Designing an antibody Fv against a bacterial cupin

The target is a bacterial cupin type-2 domain-containing protein: MVSETRLFPVADFIQPSEDLPIRSVVLETPESVIVVWYVNPGQEIAAHVHPYGQDTWTILSGTADYFQGNGIVSRIKTNDIAVAKPNQVHGARTVGNSPFIFVSVVAPGGAGYALADK

The starting Fv, with its heavy chain (HC) and light chain (LC) each numbered sequentially: VH: QVELVQSGAEVKKPGESLKISCKGSGYSLTDSSFGWVRQAPGKGLEWMGEIRLDRDKPEYSPSFQGQVTISADKSISTAYLQWSSLKASDTAMYYCARVVHLFFIFEYWGQGTLVTVSS VL: DIALTQPASVSGSPGQSITISCTGTSSDVGGYQFLSWYQQHPGKAPKLMIYEVRQLPSGVSNRFSGSKSGNTASLTISGLQAEDEADYYCSSYVGKEKIFVFGGGTKLTVL

A model of the two together, with the target as the first chain:
């Protein structure tokens, strides 16, 4: 018997969208924010930074173009880990016909954001 | 930083047309959009619609669909709100705002354009 | 008709804490993290105070905090000050409808 929820199936947090991808928050604490992303073909996560934190992506399924700023784009896919340190530009555009699905951990909580150019 | 500057106040008569503007500066992002929000005198905020710069297609609140036209000129970072035939009930403050779809928020707001429509 | 329900007014004395509620449904408040709060002083444009339920934009005092439980979001202002007297609006996005909605607004009076 568990009095506190500590296990979070990714499937429970998948929120597909026909238009704009949804930032699906799994858990938020002062230490971090855990997010599941489901990004359909033709959809994009806007390039941005976190001024006061790191965003670490673990890719569960699919393939995307990962934006790093200054026109630098790298292909990422299942089982890749992508790291954006404070003020490092990150974003993605799904490639191919399958959804791009990943877990994002932003640490610490309250990391802030600002939109940026790819 | 990001600034939204709206066109000046308007005094109009019923039946006249009007086009008001909102010019953004301090941002270079294609995924940003301009939202339009109405506030009738003494009343709350009402979302009218938005135009997403990356898609060139406006979205409208059902309450305002067919009542106004939202458009943009991406080359000068300017959004427009337009009426073909004003009514007295269009008297309101009209705000534009930068919409950020990462969080579905109105991040920065223009100063507002007061539109007065009376006989 | 999709609506976020707020009390028409709340009041408090300097130094007190007050809470403003915003009640919706699972389609706008309960099931998503799209909830944001805006402050509007008389004659001024609204200002973003809280996004993603509880996140503070740069430059916003940590006397402001956000939370939600079920289909009700709450804005709490601690250490109430005279300049907090304003109208407060919650907002969310309804993805199925592709629309934003605002609550009806709450007038905060500091006595």
């Amino acid at each position: 018997m568990v009095s506190e929820t500590r296990l979070f199936p990714v499937a429970d947090f998948i929120q597909p969208s026909e238009d704009l991808p949804i930032r699906s928050v799994v858990l938020e604490t002062p230490e971090s924010v855990i997010v599941v992303w489901y990004v359909n073909p033709g959809q994009e996560i806007a390039a941005h930074v976190h001024p006061y934190g790191q965003d670490t992506w673990t890719i569960l399924s699919g393939t995307a173009d990962y934006f790093q700023g200054n026109g630098i784009v790298s292909r990422i896919k299942t089982n890749d880990i992508a790291v954006a340190k404070p003020n490092q530009v990150h974003g993605a555009r799904t490639v191919g016909n399958s959804p791009f699905i990943f877990v994002s951990v932003v640490a610490p909580g309250g990391a802030g954001y600002a939109l940026a150019d790819k | 930083q990001v600034e939204l500057v709206q066109s000046g106040a308007e005094v109009k008569k019923p039946g006249e047309s009007l086009k008001i503007s909102c010019k953004g500066s301090g941002y270079s992002l294609t995924d940003s959009s301009f939202g339009w929000v109405r506030q009738a005198p003494g009343k709350g905020l009402e979302w009218m619609g938005e135009i997403r710069l990356d898609r060139d297609k406006p979205e409208y609140s059902p309450s305002f669909q067919g009542q106004v036209t939202i458009s943009a000129d991406k080359s000068i970072s300017t959004a427009y709100l337009q009426w073909s035939s004003l009514k007295a009930s269009d008297t309101a403050m009209y705000y534009c705002a930068r919409v950020v779809h990462l969080f579905f928020i109105f991040e920065y707001w223009g100063q507002g354009t007061l539109v007065t429509v009376s006989s | 008709d999709i609506a976020l329900t707020q009390p028409a007014s709340v009041s408090g004395s300097p130094g007190q804490s007050i809470t403003i509620s915003c009640t919706g449904t699972s389609s706008d408040v309960g099931g998503y993290q799209f909830l944001s709060w805006y402050q509007q002083h008389p004659g001024k444009a609204p200002k973003l105070m809280i996004y993603e339920v509880r996140q503070l934009p740069s430059g916003v005092s940590n006397r402001f905090s956000g939370s939600k439980s079920g289909n009700t979001a709450s804005l709490t202002i601690s250490g109430l000050q005279a300049e907090d007297e304003a109208d407060y609006y919650c907002s969310s996005y309804v993805g199925k409808e592709k629309i934003f909605v605002f609550g009806g607004g709450t007038k905060l009076t500091v006595l």

All structures and all changes in binding described here are computed predictions, and none has been checked by experiment.

Trial 1. LC P57M replaces a CDR-L2 proline that has no lasting contact with the target. The variant ranks higher than the start and becomes the working design. The methionine just reaches target Y113, a ring already contacted by HC F103, I105 and E107 and by LC Y51. Its long, flexible side chain may add a little nonpolar cover to that ring, although removing the proline could also relax the loop.

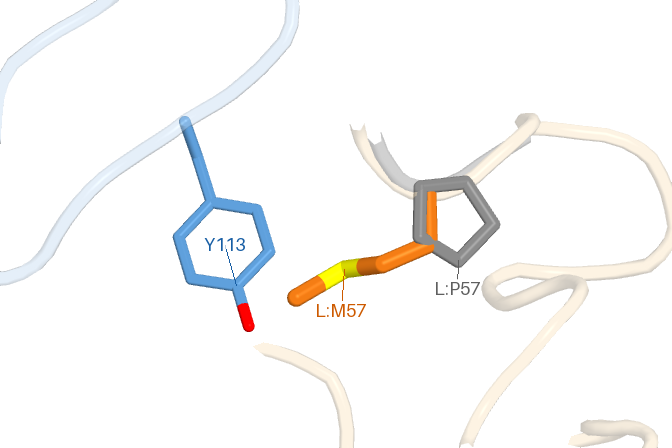
LC P57M beside target Y113, with the old side chain in gray, the new one in orange and the target in blue. Throughout, dashed lines are the polar contacts of just the one model drawn; the text goes by what most predictions agree on, which may be fewer bonds.

Trial 2. HC F103Y adds a hydroxyl to a CDR-H3 ring that lies against target R23 and Y113. Predicted binding is weaker, so the phenylalanine stays. Tyrosine touches the same residues, and the contacts do not explain the difference.

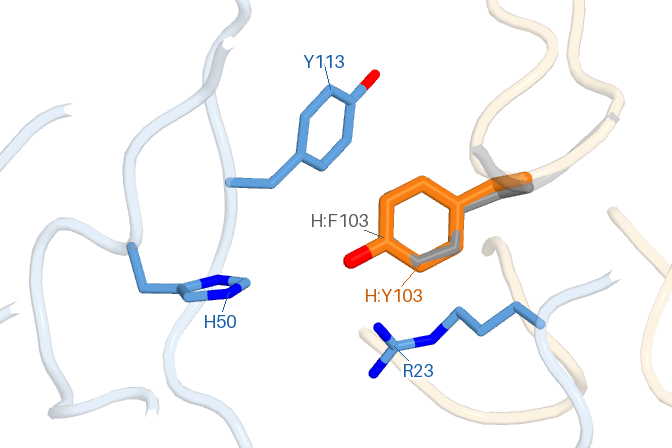
HC F103Y with target R23, H50 and Y113.

Trial 3. In CDR-L1, LC Q33D exchanges a glutamine resting on target V25 for a shorter, acidic residue. This variant ranks lower and is set aside. The aspartate still meets V25, and LC Q55 gains a hydrogen bond to the backbone of target G110. The likely cost is the charge, since a carboxylate gives up favorable hydration when it sits against a nonpolar side chain.

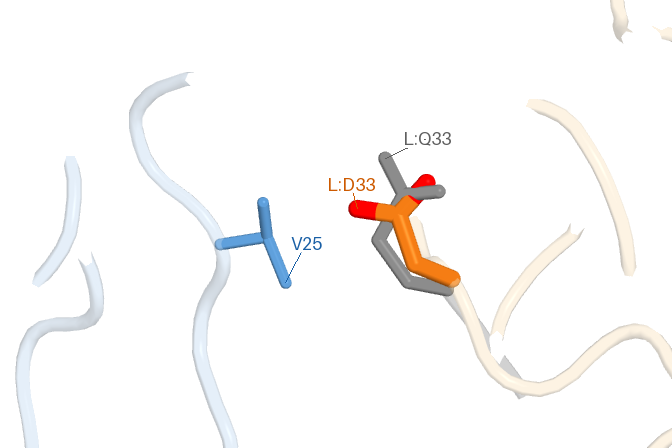
LC Q33D next to target V25.

Trial 4. LC Q55Y puts an aromatic ring in place of a CDR-L2 glutamine that hydrogen-bonds to target E28. The result is weaker predicted binding, and the glutamine is kept. Tyrosine preserves the bond to E28 and adds contact with target G110. Elsewhere, however, LC R54 stops packing against E28, and the backbone hydrogen bond between LC G31 and target Q15 disappears. The larger ring may shift the light chain enough to cost more than it gains locally.

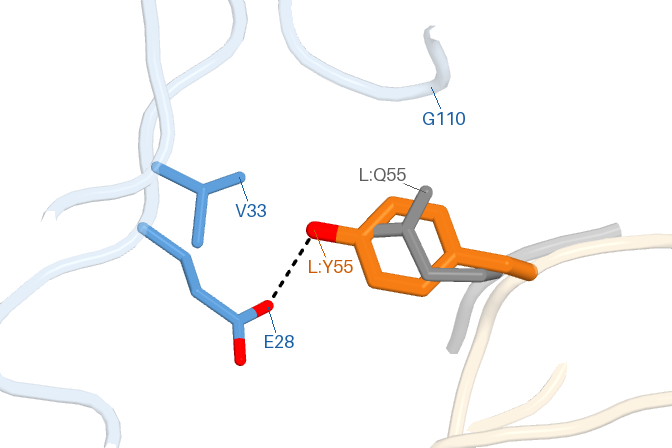
LC Q55Y with target E28, V33 and G110.

Trial 5. HC R55N + HC V100W + HC L102F + LC Q55R alters both chains. In the working design, HC R55 forms a salt bridge with target D19, HC V100 touches target L115, HC L102 lies against target W37 and H48, and LC Q55 bonds to target E28. The combination ranks far lower and is dropped. It yields no reliable model of the complex, so its contacts are unknown. Two enlarged CDR-H3 side chains could crowd the interface while a charge pair is lost, but no single mutation can be blamed.

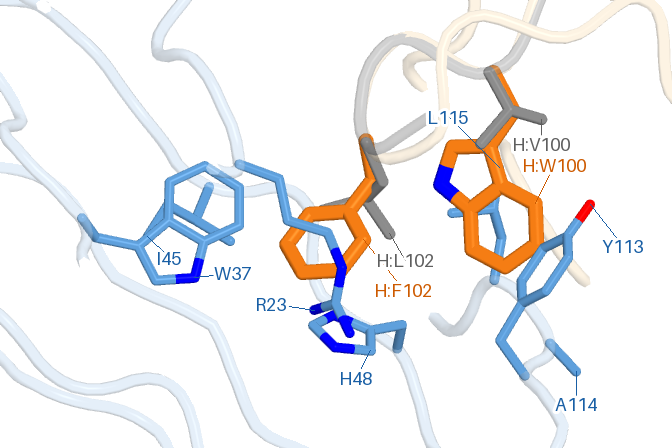
HC L102F + HC V100W, overlaid on the earlier design's pose, near target W37, H48, Y113 and L115.

Trial 6. LC G95P changes a CDR-L3 glycine that makes no consistent contact with the target. Predicted binding is stronger, and the mutation joins LC P57M in the working design. The proline ring settles against target I22, which LC F34 also touches. The gain plausibly comes from covering more of this nonpolar side chain, and proline may also stiffen the loop so that it has less freedom to lose on binding.

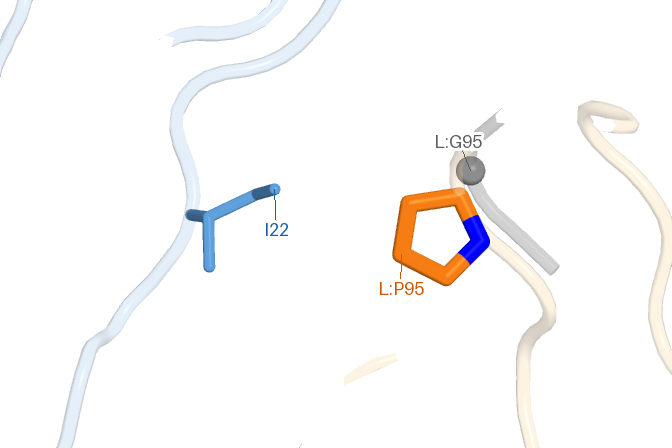
LC G95P beside target I22.

Trial 7. HC F103Y returns, now with LC P95 present and the phenylalanine still against target R23 and Y113. This time the rank is essentially unchanged, and the mutation is not adopted. Tyrosine again keeps the same partners. Taken with trial 2, this suggests that the ring supplies the useful contact and the hydroxyl adds no benefit.

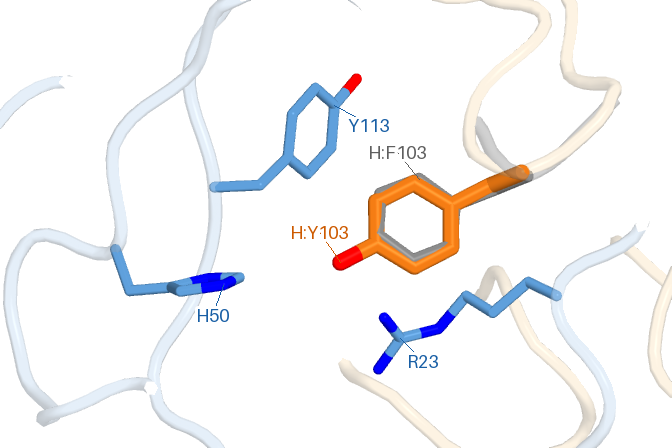
HC F103Y among target R23, H50 and Y113.

Trial 8. HC S28T adds a methyl group to a CDR-H1 serine that touches target A116 and hydrogen-bonds to target D117. Predicted binding stays about the same, and the working design keeps serine. Threonine retains the bond to D117 but not the contact with A116. Either small hydroxyl side chain appears to serve here.

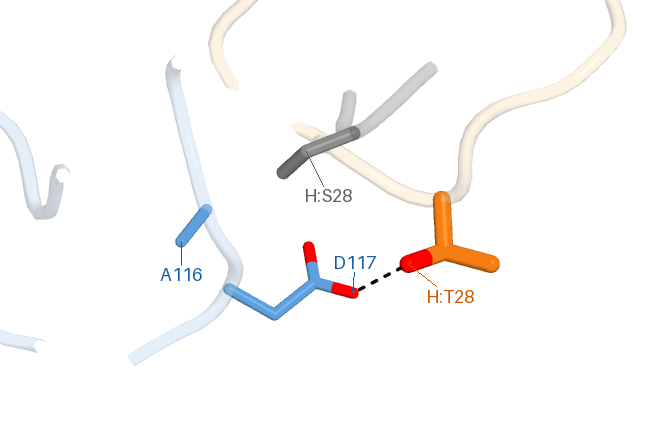
HC S28T with target A116 and D117.

Trial 9. HC S33A removes the hydroxyl from another CDR-H1 serine, one with no persistent target contact. The variant ranks about level with the working design and is not taken forward. Alanine does not engage the target either, which probably explains why the exchange matters so little.

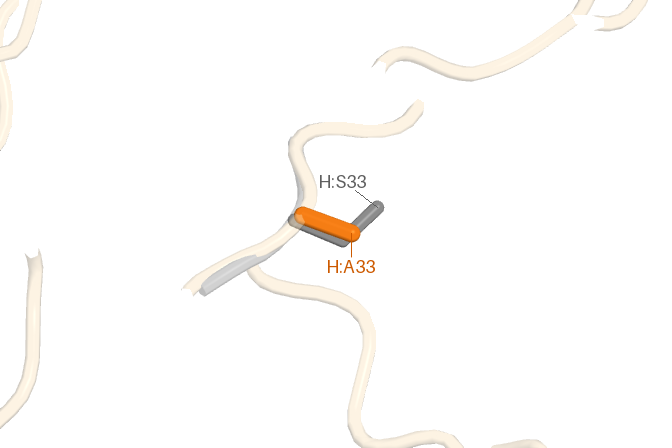
HC S33A, with no target residue near enough to be drawn.

Trial 10. HC D31I + HC V100F + HC L102R + LC P95M spans three loops. HC D31 touches target A46 and sits near the similarly charged target E44, while HC V100, HC L102 and LC P95 contact target L115, H48 and I22, respectively. Predicted binding is far weaker, and the working design stands. The variant cannot be placed on the target with confidence. Any relief of repulsion from E44 may be outweighed by added bulk and charge in CDR-H3 or by loss of the proline, but these effects cannot be separated.

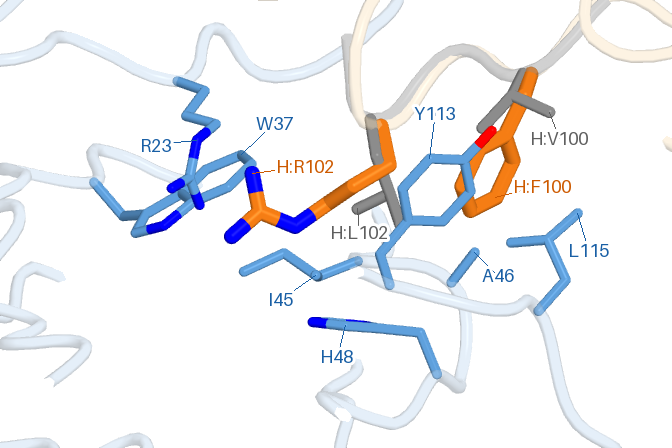
HC L102R + HC V100F, superimposed on the earlier design's pose, near target W37, A46, H48 and L115.

Trial 11. HC R52G + HC V100L + HC L102I + HC F104I is confined to the heavy chain. HC R52 pairs with target D19 and, like HC F104, rests on target L20; HC V100 meets target L115, and HC L102 meets target H48. The set ranks far lower and is discarded. No dependable binding arrangement emerges. Removing the arginine and the aromatic ring together could leave the target's D19 and L20 poorly held, although the two aliphatic exchanges also alter shape and may contribute.

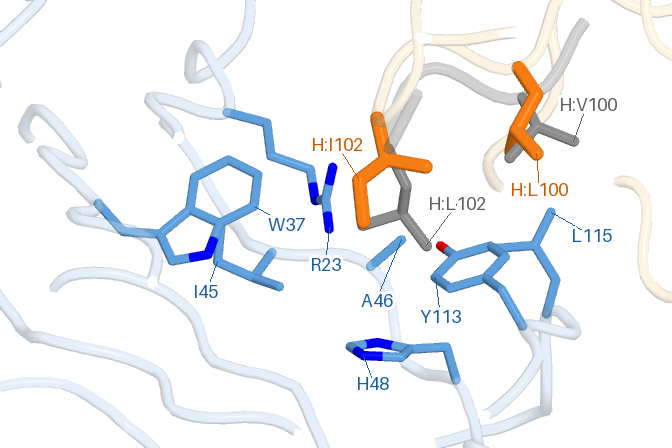
HC L102I + HC V100L with target residues including W37, H48, Y113 and L115.

Trial 12. HC R55K + HC F103Y + LC G31S + LC M57P combines three modest substitutions with a reversal of trial 1. Beforehand, HC R55 pairs with target D19, HC F103 contacts target R23 and Y113, LC G31 has a backbone hydrogen bond to target Q15, and LC M57 grazes Y113. There is little change in predicted binding, so the working design is retained. The lysine loses the salt bridge and only brushes target G42, and the proline has no stable contact. Tyrosine and serine preserve the earlier interactions, while HC V100 gains contact with Y113. That gain may offset the losses, or the lost contacts may be of modest value.

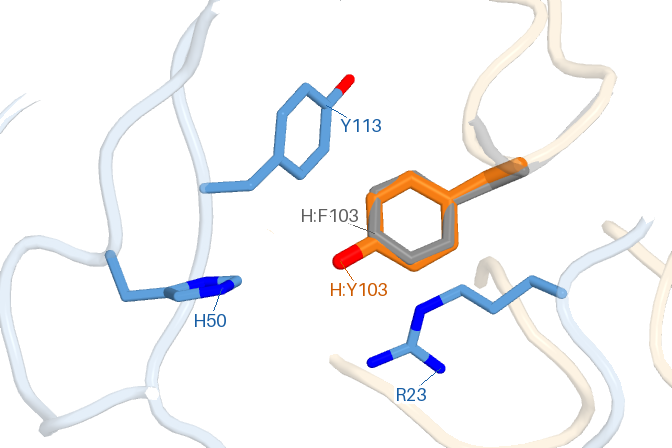
HC F103Y shown with target R23, H50 and Y113.

Trial 13. HC S28T + HC S33A + LC G31N + LC Q33N changes the first CDR of each chain. HC S28 contacts target A116 and D117, HC S33 has no regular partner, LC G31 makes its backbone bond to target Q15, and LC Q33 rests on target V25. The variant ranks higher, and all four mutations enter the working design. HC T28 now only grazes D117, HC A33 remains out of contact, and the asparagines keep the interactions with Q15 and V25. These contacts do not account for the gain. Both HC mutations are neutral alone, which points tentatively to the LC pair or to a combined effect. Set beside trial 3, the result suggests that LC position 33 accepts a shorter side chain if it is uncharged.

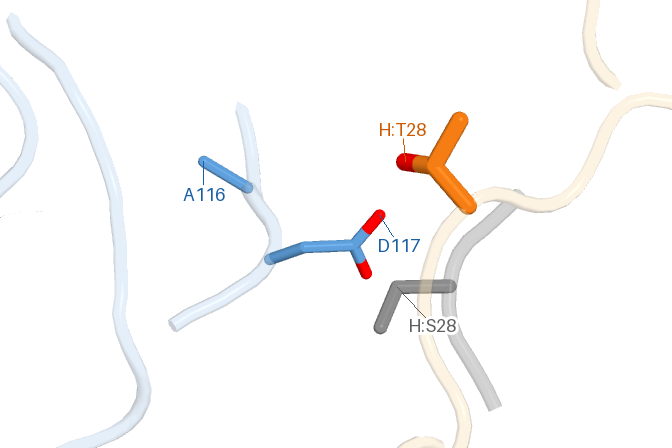
HC S28T beside target A116 and D117.

Trial 14. HC D56L + HC F103Y + HC I105H + LC N33E includes one residue, HC D56 in CDR-H2, with no sustained target contact. Of the others, HC F103 lies against target R23 and Y113, HC I105 against Y113, and LC N33 against target V25. Predicted binding is much weaker, and none of the mutations is kept. The modelled complex is too uncertain to show new contacts. A polar histidine beside Y113 and an acid beside V25 are both plausible causes, the latter echoing trial 3, but neither is tested alone.

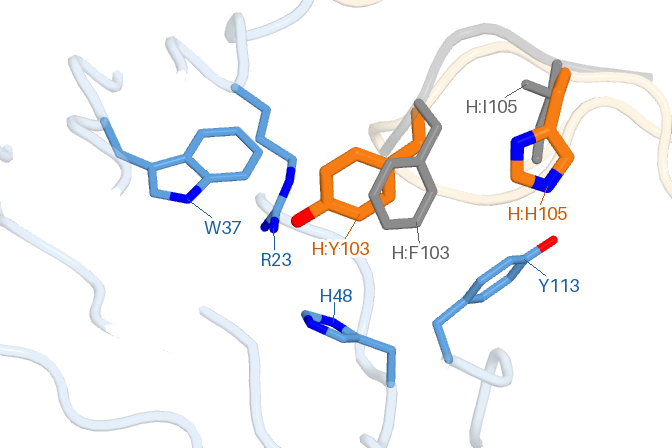
HC F103Y + HC I105H, placed on the earlier design's pose, with target R23, W37, H48 and Y113.

Trial 15. LC Y93H substitutes a smaller, more polar ring for a CDR-L3 tyrosine that only lightly touches target L20. It ranks far lower, so the tyrosine remains. The prediction gives no trustworthy placement on the target, and so slight an original contact does not explain so large a loss. The tyrosine may instead support the neighboring loops, as residues in this part of CDR-L3 often do.

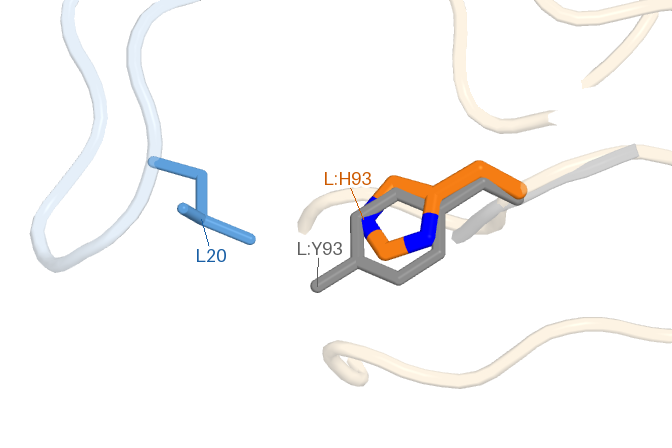
LC Y93H, overlaid on the earlier design's pose, beside target L20.

Trial 16. LC Y93L replaces the same tyrosine, at the edge of target L20, with a branched nonpolar side chain. Predicted binding is again far weaker, and the working design is unchanged. This variant also lacks a reliable bound model. Since neither a smaller ring nor an aliphatic group substitutes, the position probably depends on tyrosine's size and shape, and perhaps on its hydroxyl.

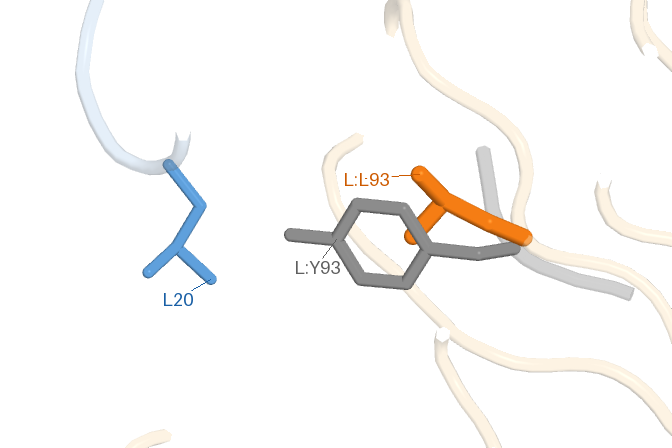
LC Y93L, superimposed on the earlier design's pose, beside target L20.

The best design overall is the one from trial 13, which carries HC S28T + HC S33A + LC G31N + LC Q33N + LC P57M + LC G95P. It ranks far higher than the start, and its interface is predicted with confidence.

Its sequence is: VH: QVELVQSGAEVKKPGESLKISCKGSGYTLTDSAFGWVRQAPGKGLEWMGEIRLDRDKPEYSPSFQGQVTISADKSISTAYLQWSSLKASDTAMYYCARVVHLFFIFEYWGQGTLVTVSS VL: DIALTQPASVSGSPGQSITISCTGTSSDVGNYNFLSWYQQHPGKAPKLMIYEVRQLMSGVSNRFSGSKSGNTASLTISGLQAEDEADYYCSSYVPKEKIFVFGGGTKLTVL

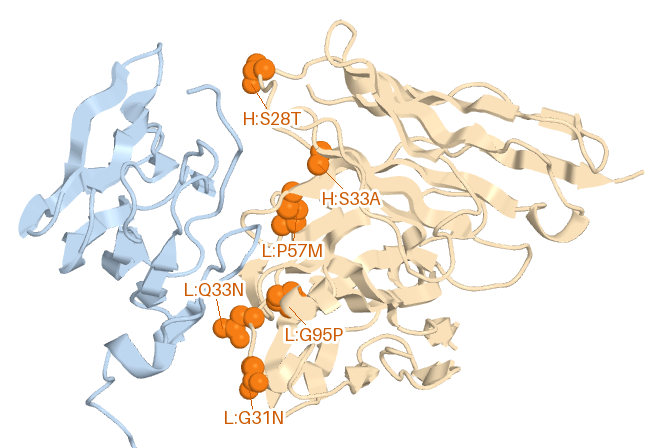
The whole final complex, with the target in pale blue, the binder in pale orange and the side chains that differ from the start as orange spheres.

Against this target, the predictions favor a largely nonpolar CDR-H3 of closely fitting shape. HC V100 meets target L115, HC L102 meets target W37 and H48, HC H101 and F104 cover target L20, and HC F103 lies against target R23 and Y113. HC I105, HC E107 and LC Y51 also gather around Y113, with the glutamate supplying a hydrogen bond. The two gains traced to single mutations both add nonpolar contact to target residues already engaged: methionine at LC 57 for Y113, and proline at LC 95 for I22.

Around these contacts, the favored design pairs opposite charges: HC R52 and R55 with target D19, LC E52 with target R23, and LC R54 with target E28. Of these, the HC R55 bridge appears dispensable in at least one combination. Neutral amides suit LC 33 beside target V25 and LC 55 beside E28, while backbone hydrogen bonds link LC 31 to target Q15 and HC L29 to target D117.

The predictions argue against an acid at LC 33, a bulky ring at LC 55, and remodelling several nonpolar CDR-H3 contacts along with other interface residues. Tyrosine at HC 103 offers no predicted advantage. They strongly favor keeping tyrosine at LC 93, however little of the target it touches.